The target is a DUF4351 domain-containing protein from Oscillatoriaceae.

Target sequence: MPFLSPMEELIQEEAREQGRQEGMVESLLQILQIRFGELPPEVLEAVHGIEEMDILNLLFREAIAIASLAEFQVFLTSVKTSVE

Starting antibody Fv, numbered sequentially along each chain: VH: EVQLQESGPSLVKPSQTLSLTCSVTGDSSSSLALSWIRKFPGNKLEYMGYILGPGDTEYHPSLKSRISITRDTSKNQHYLQLSSVTTEDTATYYCANYHSGYWGEGTLVTVSA VL: DIVLTQSPATLSVTPGDSVSLSCRASQSIYNVLHWYQQKSHESPRLLIKYFNVLQSGIPSRFSGSGSGTDFTLSINSVETEDFGMYFCQQSASSPITFGGGTKLEIK

In silico complex, binder last:
């Protein structure tokens, strides 16, 4: 078992958090692309700009459930407004 | 145009299982997400749970040990089962489209000995 | 669980008045808040989705506003058909929850 200094442990945890966020974004985009095909650039940009895992989890649930891309864009706009 | 209609017994005895059917008509598909909500005497609403297009379910934590939400896509029907009922489960039960917010007419279920 | 607190419990008004109904969440719900109207002996009807998106067929005198944890449903010039119960609902976090409702009644 390798030992990490306190600083190394912080850096590793930050990298894991970044990796989880990036992985969730990729999964979200994959689901949207599978369901709706080519995504508008504004959807890609908005999703890539989201860093909070709570928001990404919410978007993920809605990407699975939502009936249309148009509905997802309305939902996405409302969520973005909440963090601006 | 989607229409929702709840059906099932209006009277259930304590400790039995409450079973309701939601029939979906109109332009429906196997991906239709559907919710079950109940309204208690006194106008309090409780969101019991839902099923999504892929079949994923989510249940209210207080009901999780007693609730089952399922569907039969070939019949365009969804089902609610709530086991071990008590008089506190007396309510009007609704099914509703998860996203459009369209609700069925509701059905009153009374739990009484 | 996210608690939605609606106030006032009852609001008595005269047709033509403009009114505001409050819904306060116990934590952030990222504007994923919906408003329903329920008249006597009817099923609830969705008025507003995602805090401010007016649904098709709903009169423009209804509007939604707010952010974070404080949300408002506004009715500009109440009509006689508007009296009834109003509920807010959040779907940002499980379990999905409803507010306790506001009764809008004629003065």
């Amino acid at each position: 078992m390798p030992f990490l200094s306190p600083m190394e442990e912080l850096i590793q945890e930050e990298a894991r958090e970044q990796g989880r966020q990036e992985g969730m974004v990729e999964s979200l985009l994959q689901i949207l692309q599978i369901r709706f095909g080519e995504l508008p650039p504004e959807v890609l940009e908005a999703v890539h700009g989201i860093e909070e895992m709570d928001i990404l989890n919410l978007l993920f649930r809605e990407a699975i459930a939502i009936a249309s891309l148009a509905e997802f864009q309305v939902f996405l706009t409302s969520v973005k407004t909440s963090v601006e | 145009e989607v229409q929702l209609q709840e059906s099932g017994p209006s009277l259930v005895k304590p400790s039995q299982t409450l079973s309701l059917t939601c029939s979906v008509t109109g332009d429906s598909s196997s991906s239709l997400a559907l919710s079950w909500i109940r309204k208690f005497p006194g106008n309090k609403l409780e969101y019991m749970g839902y099923i999504l297009g892929p079949g994923d379910t989510e249940y209210h934590p207080s009901l999780k040990s007693r609730i089952s939400i399922t569907r039969d896509t070939s019949k365009n029907q969804h089902y609610l089962q709530l086991s071990s009922v008590t008089t506190e489960d007396t309510a009007t039960y609704y099914c509703a489209n998860y996203h459009s917010g369209y609700w069925g007419e509701g059905t009153l279920v009374t739990v009484s000995a | 669980d996210i608690v939605l607190t609606q106030s006032p419990a009852t609001l008595s008004v005269t047709p033509g008045d403009s009114v505001s109904l409050s819904c306060r969440a116990s934590q952030s719900i990222y504007n994923v808040l919906h408003w329903y109207q329920q008249k006597s002996h009817e099923s609830p009807r969705l008025l507003i989705k995602y805090f401010n998106v007016l649904q098709s067929g709903i009169p423009s005198r209804f509007s939604g506003s707010g952010s974070g944890t404080d949300f408002t449903l506004s009715i500009n010039s109440v009509e006689t058909e508007d009296f009834g119960m109003y509920f807010c609902q959040q779907s940002a976090s499980s379990p999905i929850t409803f507010g306790g409702g506001t009764k809008l009644e004629i003065k």

Nothing here rests on measurement, since every structure and every effect on binding is predicted.

The first mutant is heavy L52D+D56A+Y98P with light S91A. Heavy L52 and Y98 rest on target A65, and the tyrosine hydrogen-bonds to target E62. Heavy D56 grazes target I64, and light S91 makes a backbone hydrogen bond to target R61. Under these changes, predicted binding is far worse, with no reliable pose. Charge at a nonpolar contact and loss of the aromatic ring are plausible causes, but cannot be separated. The starting design remains the reference, our best so far.

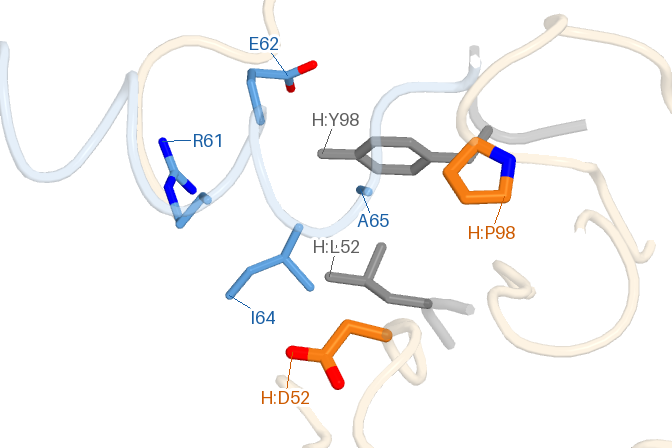
Heavy L52D+Y98P near target R61, E62, I64 and A65, with old side chains gray, new ones orange and target residues blue. These views use one predicted model apiece and draw its polar contacts as dashes; the text goes by what most predictions agree on, which may be fewer bonds.

Light A92I enlarges an alanine that just brushes target L58 and R61. In this model, the change appears to leave the antibody far worse at binding. No dependable pose emerges, perhaps because a branched side chain has too little room here.

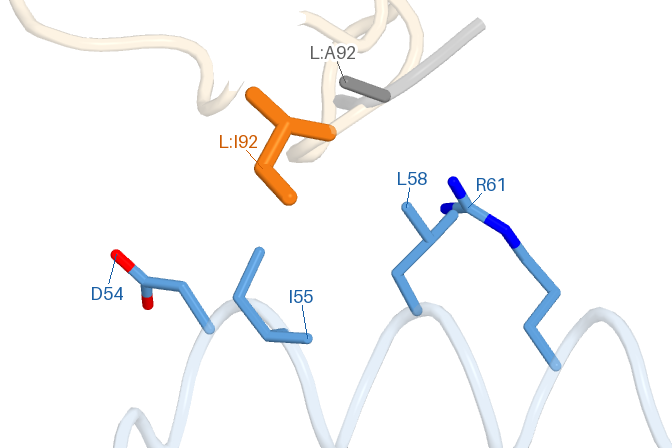
Light A92I near target D54, I55, L58 and R61.

Now take heavy D56M+H99F with light N31L+S94W. Heavy H99 lies against target A65 and I66 and hydrogen-bonds to the A65 backbone. Light N31 bonds to the backbone of target S78 and touches target S82. Heavy D56 and light S94 skim target I64 and R61, respectively. It would seem that the combination leaves predicted affinity far lower. The complex cannot be placed with confidence. Phenylalanine and leucine side chains cannot hydrogen-bond, which may contribute.

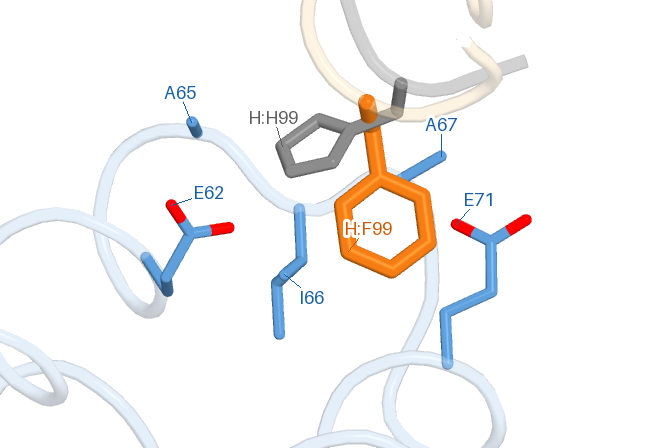
Heavy H99F near target E62, A65 and I66.

Light Q55E puts a charge on a CDR-L2 residue with no steady target contact. Under this change, computed binding is better, and the mutant becomes the reference. The glutamate makes no steady contact either, but heavy Y98 gains a hydrogen bond to target R61 and packing against target E62. The effect may be indirect; the contacts do not show how it arises.

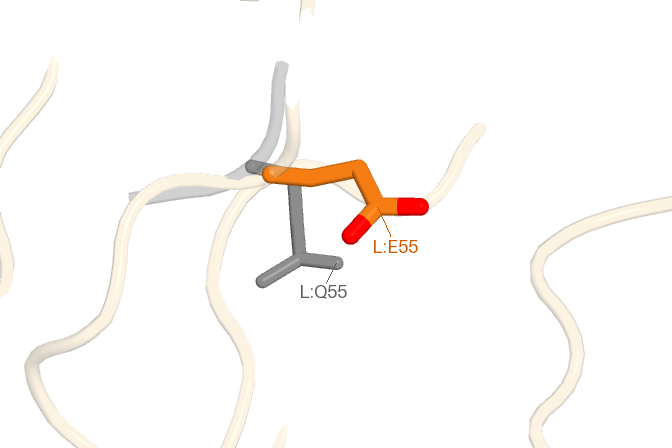
Light Q55E, with no target residue near enough to draw.

Heavy A33Y places a large ring where alanine only grazes target A65. In this model, it appears to make the antibody a worse binder. The tyrosine meets target A65 and hydrogen-bonds to the backbone of target I64. Meanwhile heavy L52 loses target A65, heavy H99 loses a bond to target E62, and light Y50 loses its packing against target S78. The ring probably gains its contacts by displacing others.

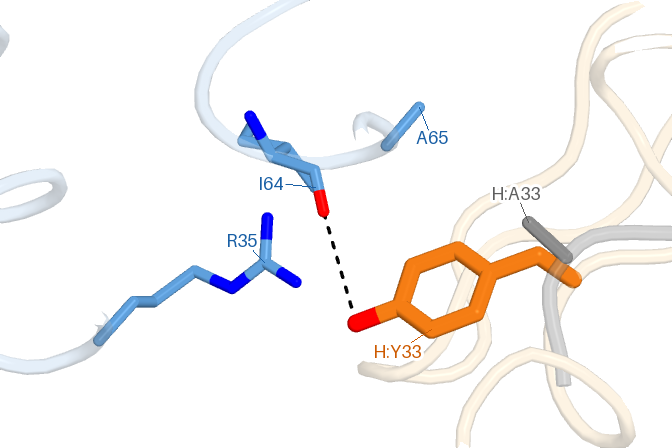
Heavy A33Y near target R35, I64 and A65.

Consider heavy Y50Q+H99V with light N31T+S94W. In the reference, heavy H99 hydrogen-bonds to target E62 and rests on target I66, while light N31 holds target S78 and S82. Heavy Y50 and light S94 barely reach target R61. These changes would seem to leave modelled affinity far lower, and no trustworthy pose results. Removing the histidine and asparagine bonds may be responsible, though neither loss is isolated.

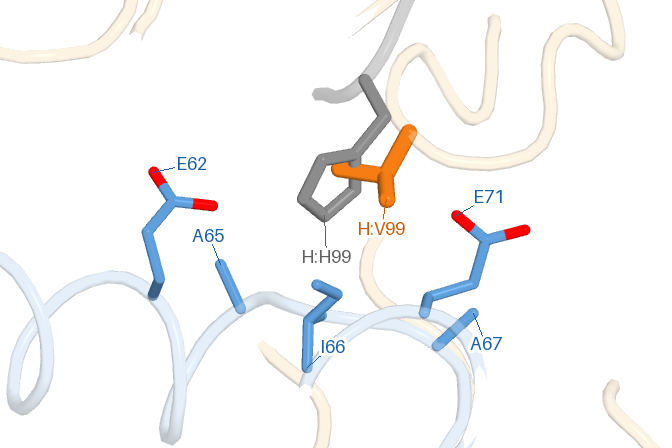
Heavy H99V near target E62, A65 and I66.

Heavy L52Q+P54R+Y98F with light V53L alters several packing residues. Heavy L52 and P54 together cover target I64 and A65, and light V53 meets target V74. Heavy Y98 bonds to target R61 and E62 and leans on target A65. Under this set, binding is predicted to be far worse, with no reliable pose. Polar replacements may suit the nonpolar patch poorly, and phenylalanine lacks the tyrosine's hydrogen-bonding hydroxyl.

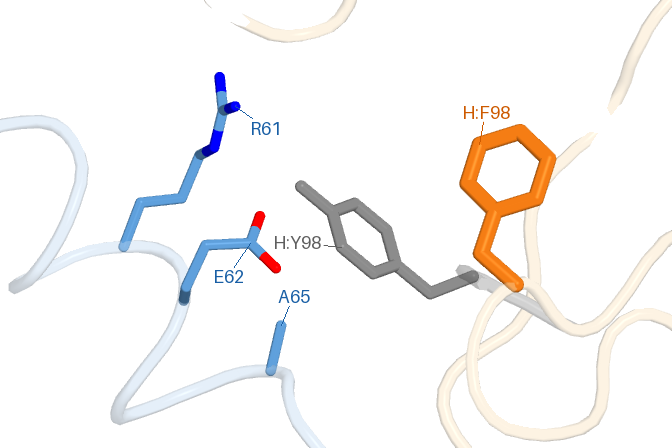
Heavy Y98F, overlaid on the reference pose, near target R61, E62 and A65.

Heavy Y98W changes only that CDR-H3 tyrosine, which contacts target R61, E62 and A65. In this model, the antibody appears to bind better, and the change joins light Q55E in the reference. Tryptophan packs against the same residues and keeps a hydrogen bond to target E62. The bond to target R61 goes, as does the salt bridge from light K49 to target E71. The broader ring plausibly covers this helix more fully while still offering a donor.

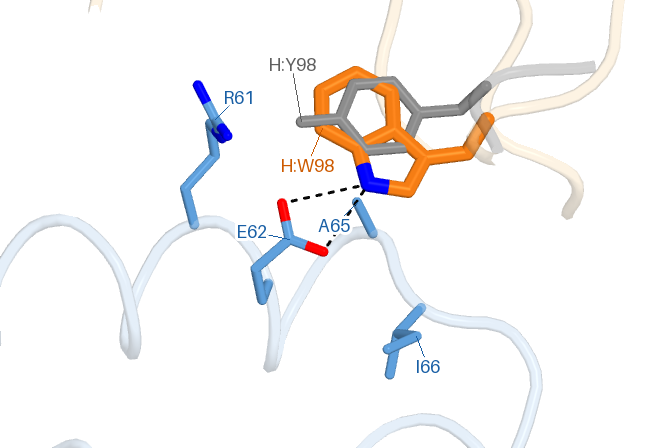
Heavy Y98W near target R61, E62, A65 and I66.

Heavy Y50R+W98F with light S91T+A92P replaces that tryptophan and other residues around target R61. Light S91 makes a backbone bond to this arginine, while heavy Y50 and light A92 brush it. It would seem that the set leaves computed affinity far lower. Heavy F98 has no steady contact, light T91 loses the bond, and heavy R50 brings a positive charge close to target R61. Light P92 gains a backbone bond there and packs against target L58, but the losses and repulsion probably outweigh such gains.

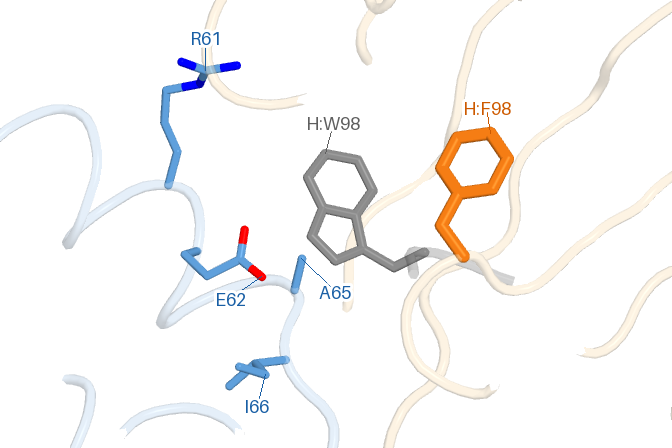
Heavy W98F near target R61, E62, A65 and I66.

Next is heavy L52I with light F51Y+P95V+I96F. Heavy L52 lies on target I64 and A65, light F51 grazes target S78, and light P95 and I96 have no steady contact. Under these changes, predicted binding is better, and all four enter the reference. Heavy I52 keeps the leucine's contacts, light Y51 settles against target S78, and light F96 brushes target R61. Light A92 and S93 gain backbone bonds to target R61 and light Y30 gains packing on target L58, although heavy P54 leaves target I64. CDR-L3 may now fit the arginine better, but no single change can take the credit.

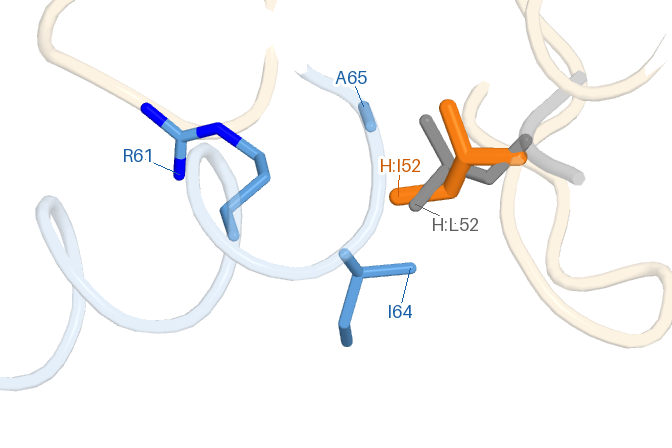
Heavy L52I near target R61, I64 and A65.

Turn to heavy I52V+G53W with light Y30H+S91T. Heavy I52 covers target I64 and A65, heavy G53 skims target I64, light Y30 rests on target I55 and L58, and light S91 bonds to target R61. In this model, the mutant appears far worse at binding. Heavy V52 and W53 keep their predecessors' contacts, as does light H30, which adds a hydrogen bond to target D54. Light T91 again loses the backbone bond, making it a suspect, though the contacts hardly explain so large a drop.

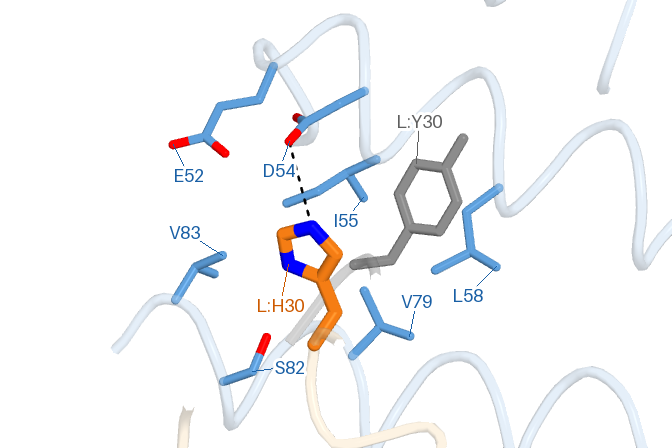
Light Y30H near target D54, I55 and L58.

Heavy A33Y returns in the current reference, where the alanine packs against target A65. It would seem to leave predicted affinity lower. The tyrosine covers target I64 and A65 and bonds to the I64 backbone. Despite some gains elsewhere, heavy I52 loses target A65 and heavy W98 loses its bond to target E62. In both backgrounds, the ring seems to compete with heavy position 52 for the same surface.

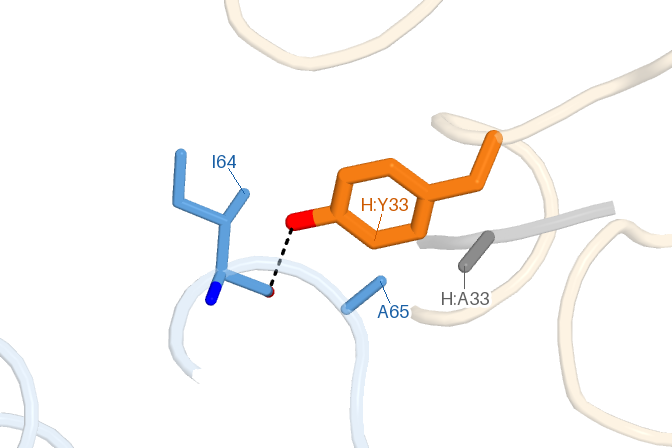
Heavy A33Y near target I64 and A65.

Light V32R replaces a valine lying against target F75. Under this change, modelled binding is far worse, and no convincing pose is found. A long, charged side chain probably fits badly where a compact nonpolar one meets an aromatic ring.

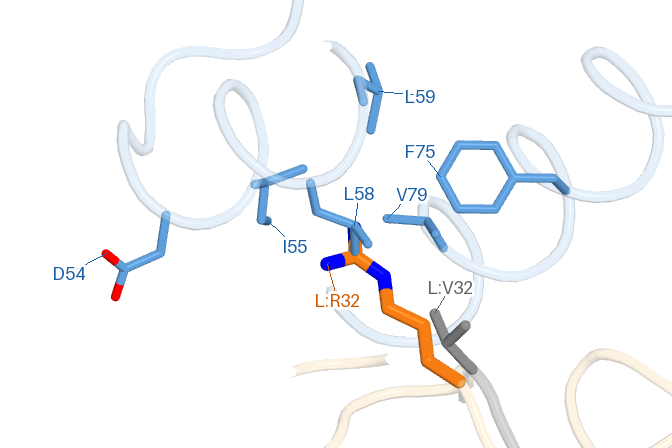
Light V32R, overlaid on the reference pose, near target L58, F75 and V79.

Heavy W98Y restores tyrosine where tryptophan covers target R61, E62 and A65. In this model, the antibody appears to bind about as well as before, and the reference keeps tryptophan. The tyrosine hydrogen-bonds to target R61 and E62 and packs against target E62 and A65. Tryptophan's earlier advantage may therefore depend on its surroundings, with either hydrogen-bonding ring serving here.

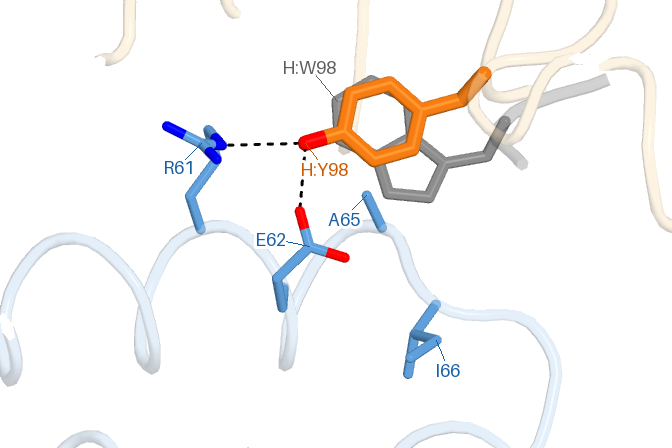
Heavy W98Y near target R61, E62, A65 and I66.

Light A92G removes the methyl group from a residue making a backbone bond to target R61. It would seem that this leaves expected affinity about where it was, so alanine stays. Glycine only brushes target L58 and R61, which suggests that neither the methyl nor this particular bond contributes much.

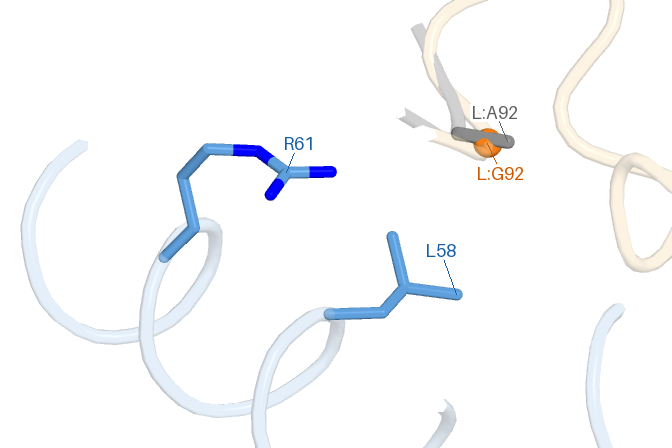
Light A92G near target L58 and R61.

Light N31L replaces an asparagine that touches target S78 and S82 and hydrogen-bonds to the S78 backbone. Under this change alone, predicted binding is far worse. Leucine packs against target T81 and S82, but the bond is gone. Light Y50 also loses its backbone bond to target S78, light Y51 its packing there, and light A92 its bond to target R61. The amide likely anchors the neighbouring loops in a way that nonpolar packing cannot.

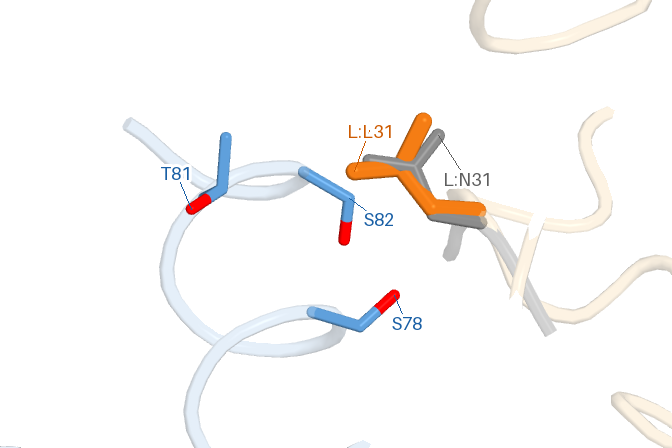
Light N31L near target S78, T81 and S82.

The best design overall carries heavy L52I+Y98W and light F51Y+Q55E+P95V+I96F, and is predicted to bind far better than the start, with a confidently modelled interface.

Final sequence: VH: EVQLQESGPSLVKPSQTLSLTCSVTGDSSSSLALSWIRKFPGNKLEYMGYIIGPGDTEYHPSLKSRISITRDTSKNQHYLQLSSVTTEDTATYYCANWHSGYWGEGTLVTVSA VL: DIVLTQSPATLSVTPGDSVSLSCRASQSIYNVLHWYQQKSHESPRLLIKYYNVLESGIPSRFSGSGSGTDFTLSINSVETEDFGMYFCQQSASSVFTFGGGTKLEIK

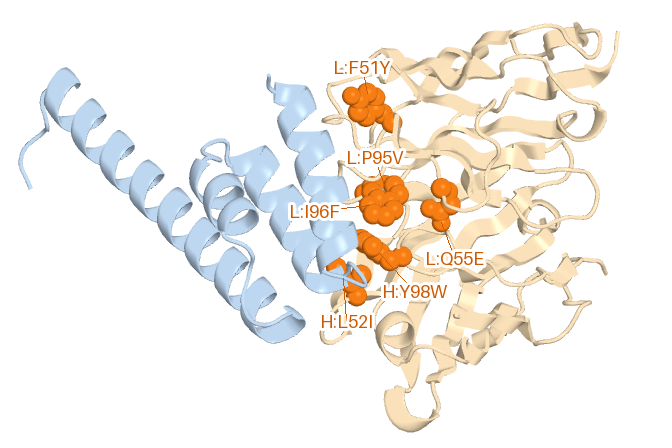
The whole final complex, with the target pale blue, the binder pale orange and side chains that differ from the start as orange spheres.

Along the target stretch from R61 to I66, the predictions favor a hydrogen-bonding aromatic, tryptophan or tyrosine, at heavy 98, with heavy H99 beside it also engaging target E62. They favor leucine or isoleucine at heavy 52 over target I64 and A65, a small residue at heavy 33, and the backbone of light 91 to 93 facing target R61, with serine at light 91 and alanine or glycine at light 92.

Around target V74 to S82, they favor asparagine at light 31, valine at light 32, and the packing of light Y50, Y51 and V53, while light Y30 covers target I55 and L58. Glutamate at light 55 is predicted to help without steady contact.

The predictions argue against bulk at heavy 33 or light 92, arginine at light 32, and leucine at light 31. With less certainty, because these changes come only in groups, they also disfavor polar residues at heavy 52, phenylalanine or proline at heavy 98, replacing heavy H99, threonine at light 91, and positive charge beside target R61.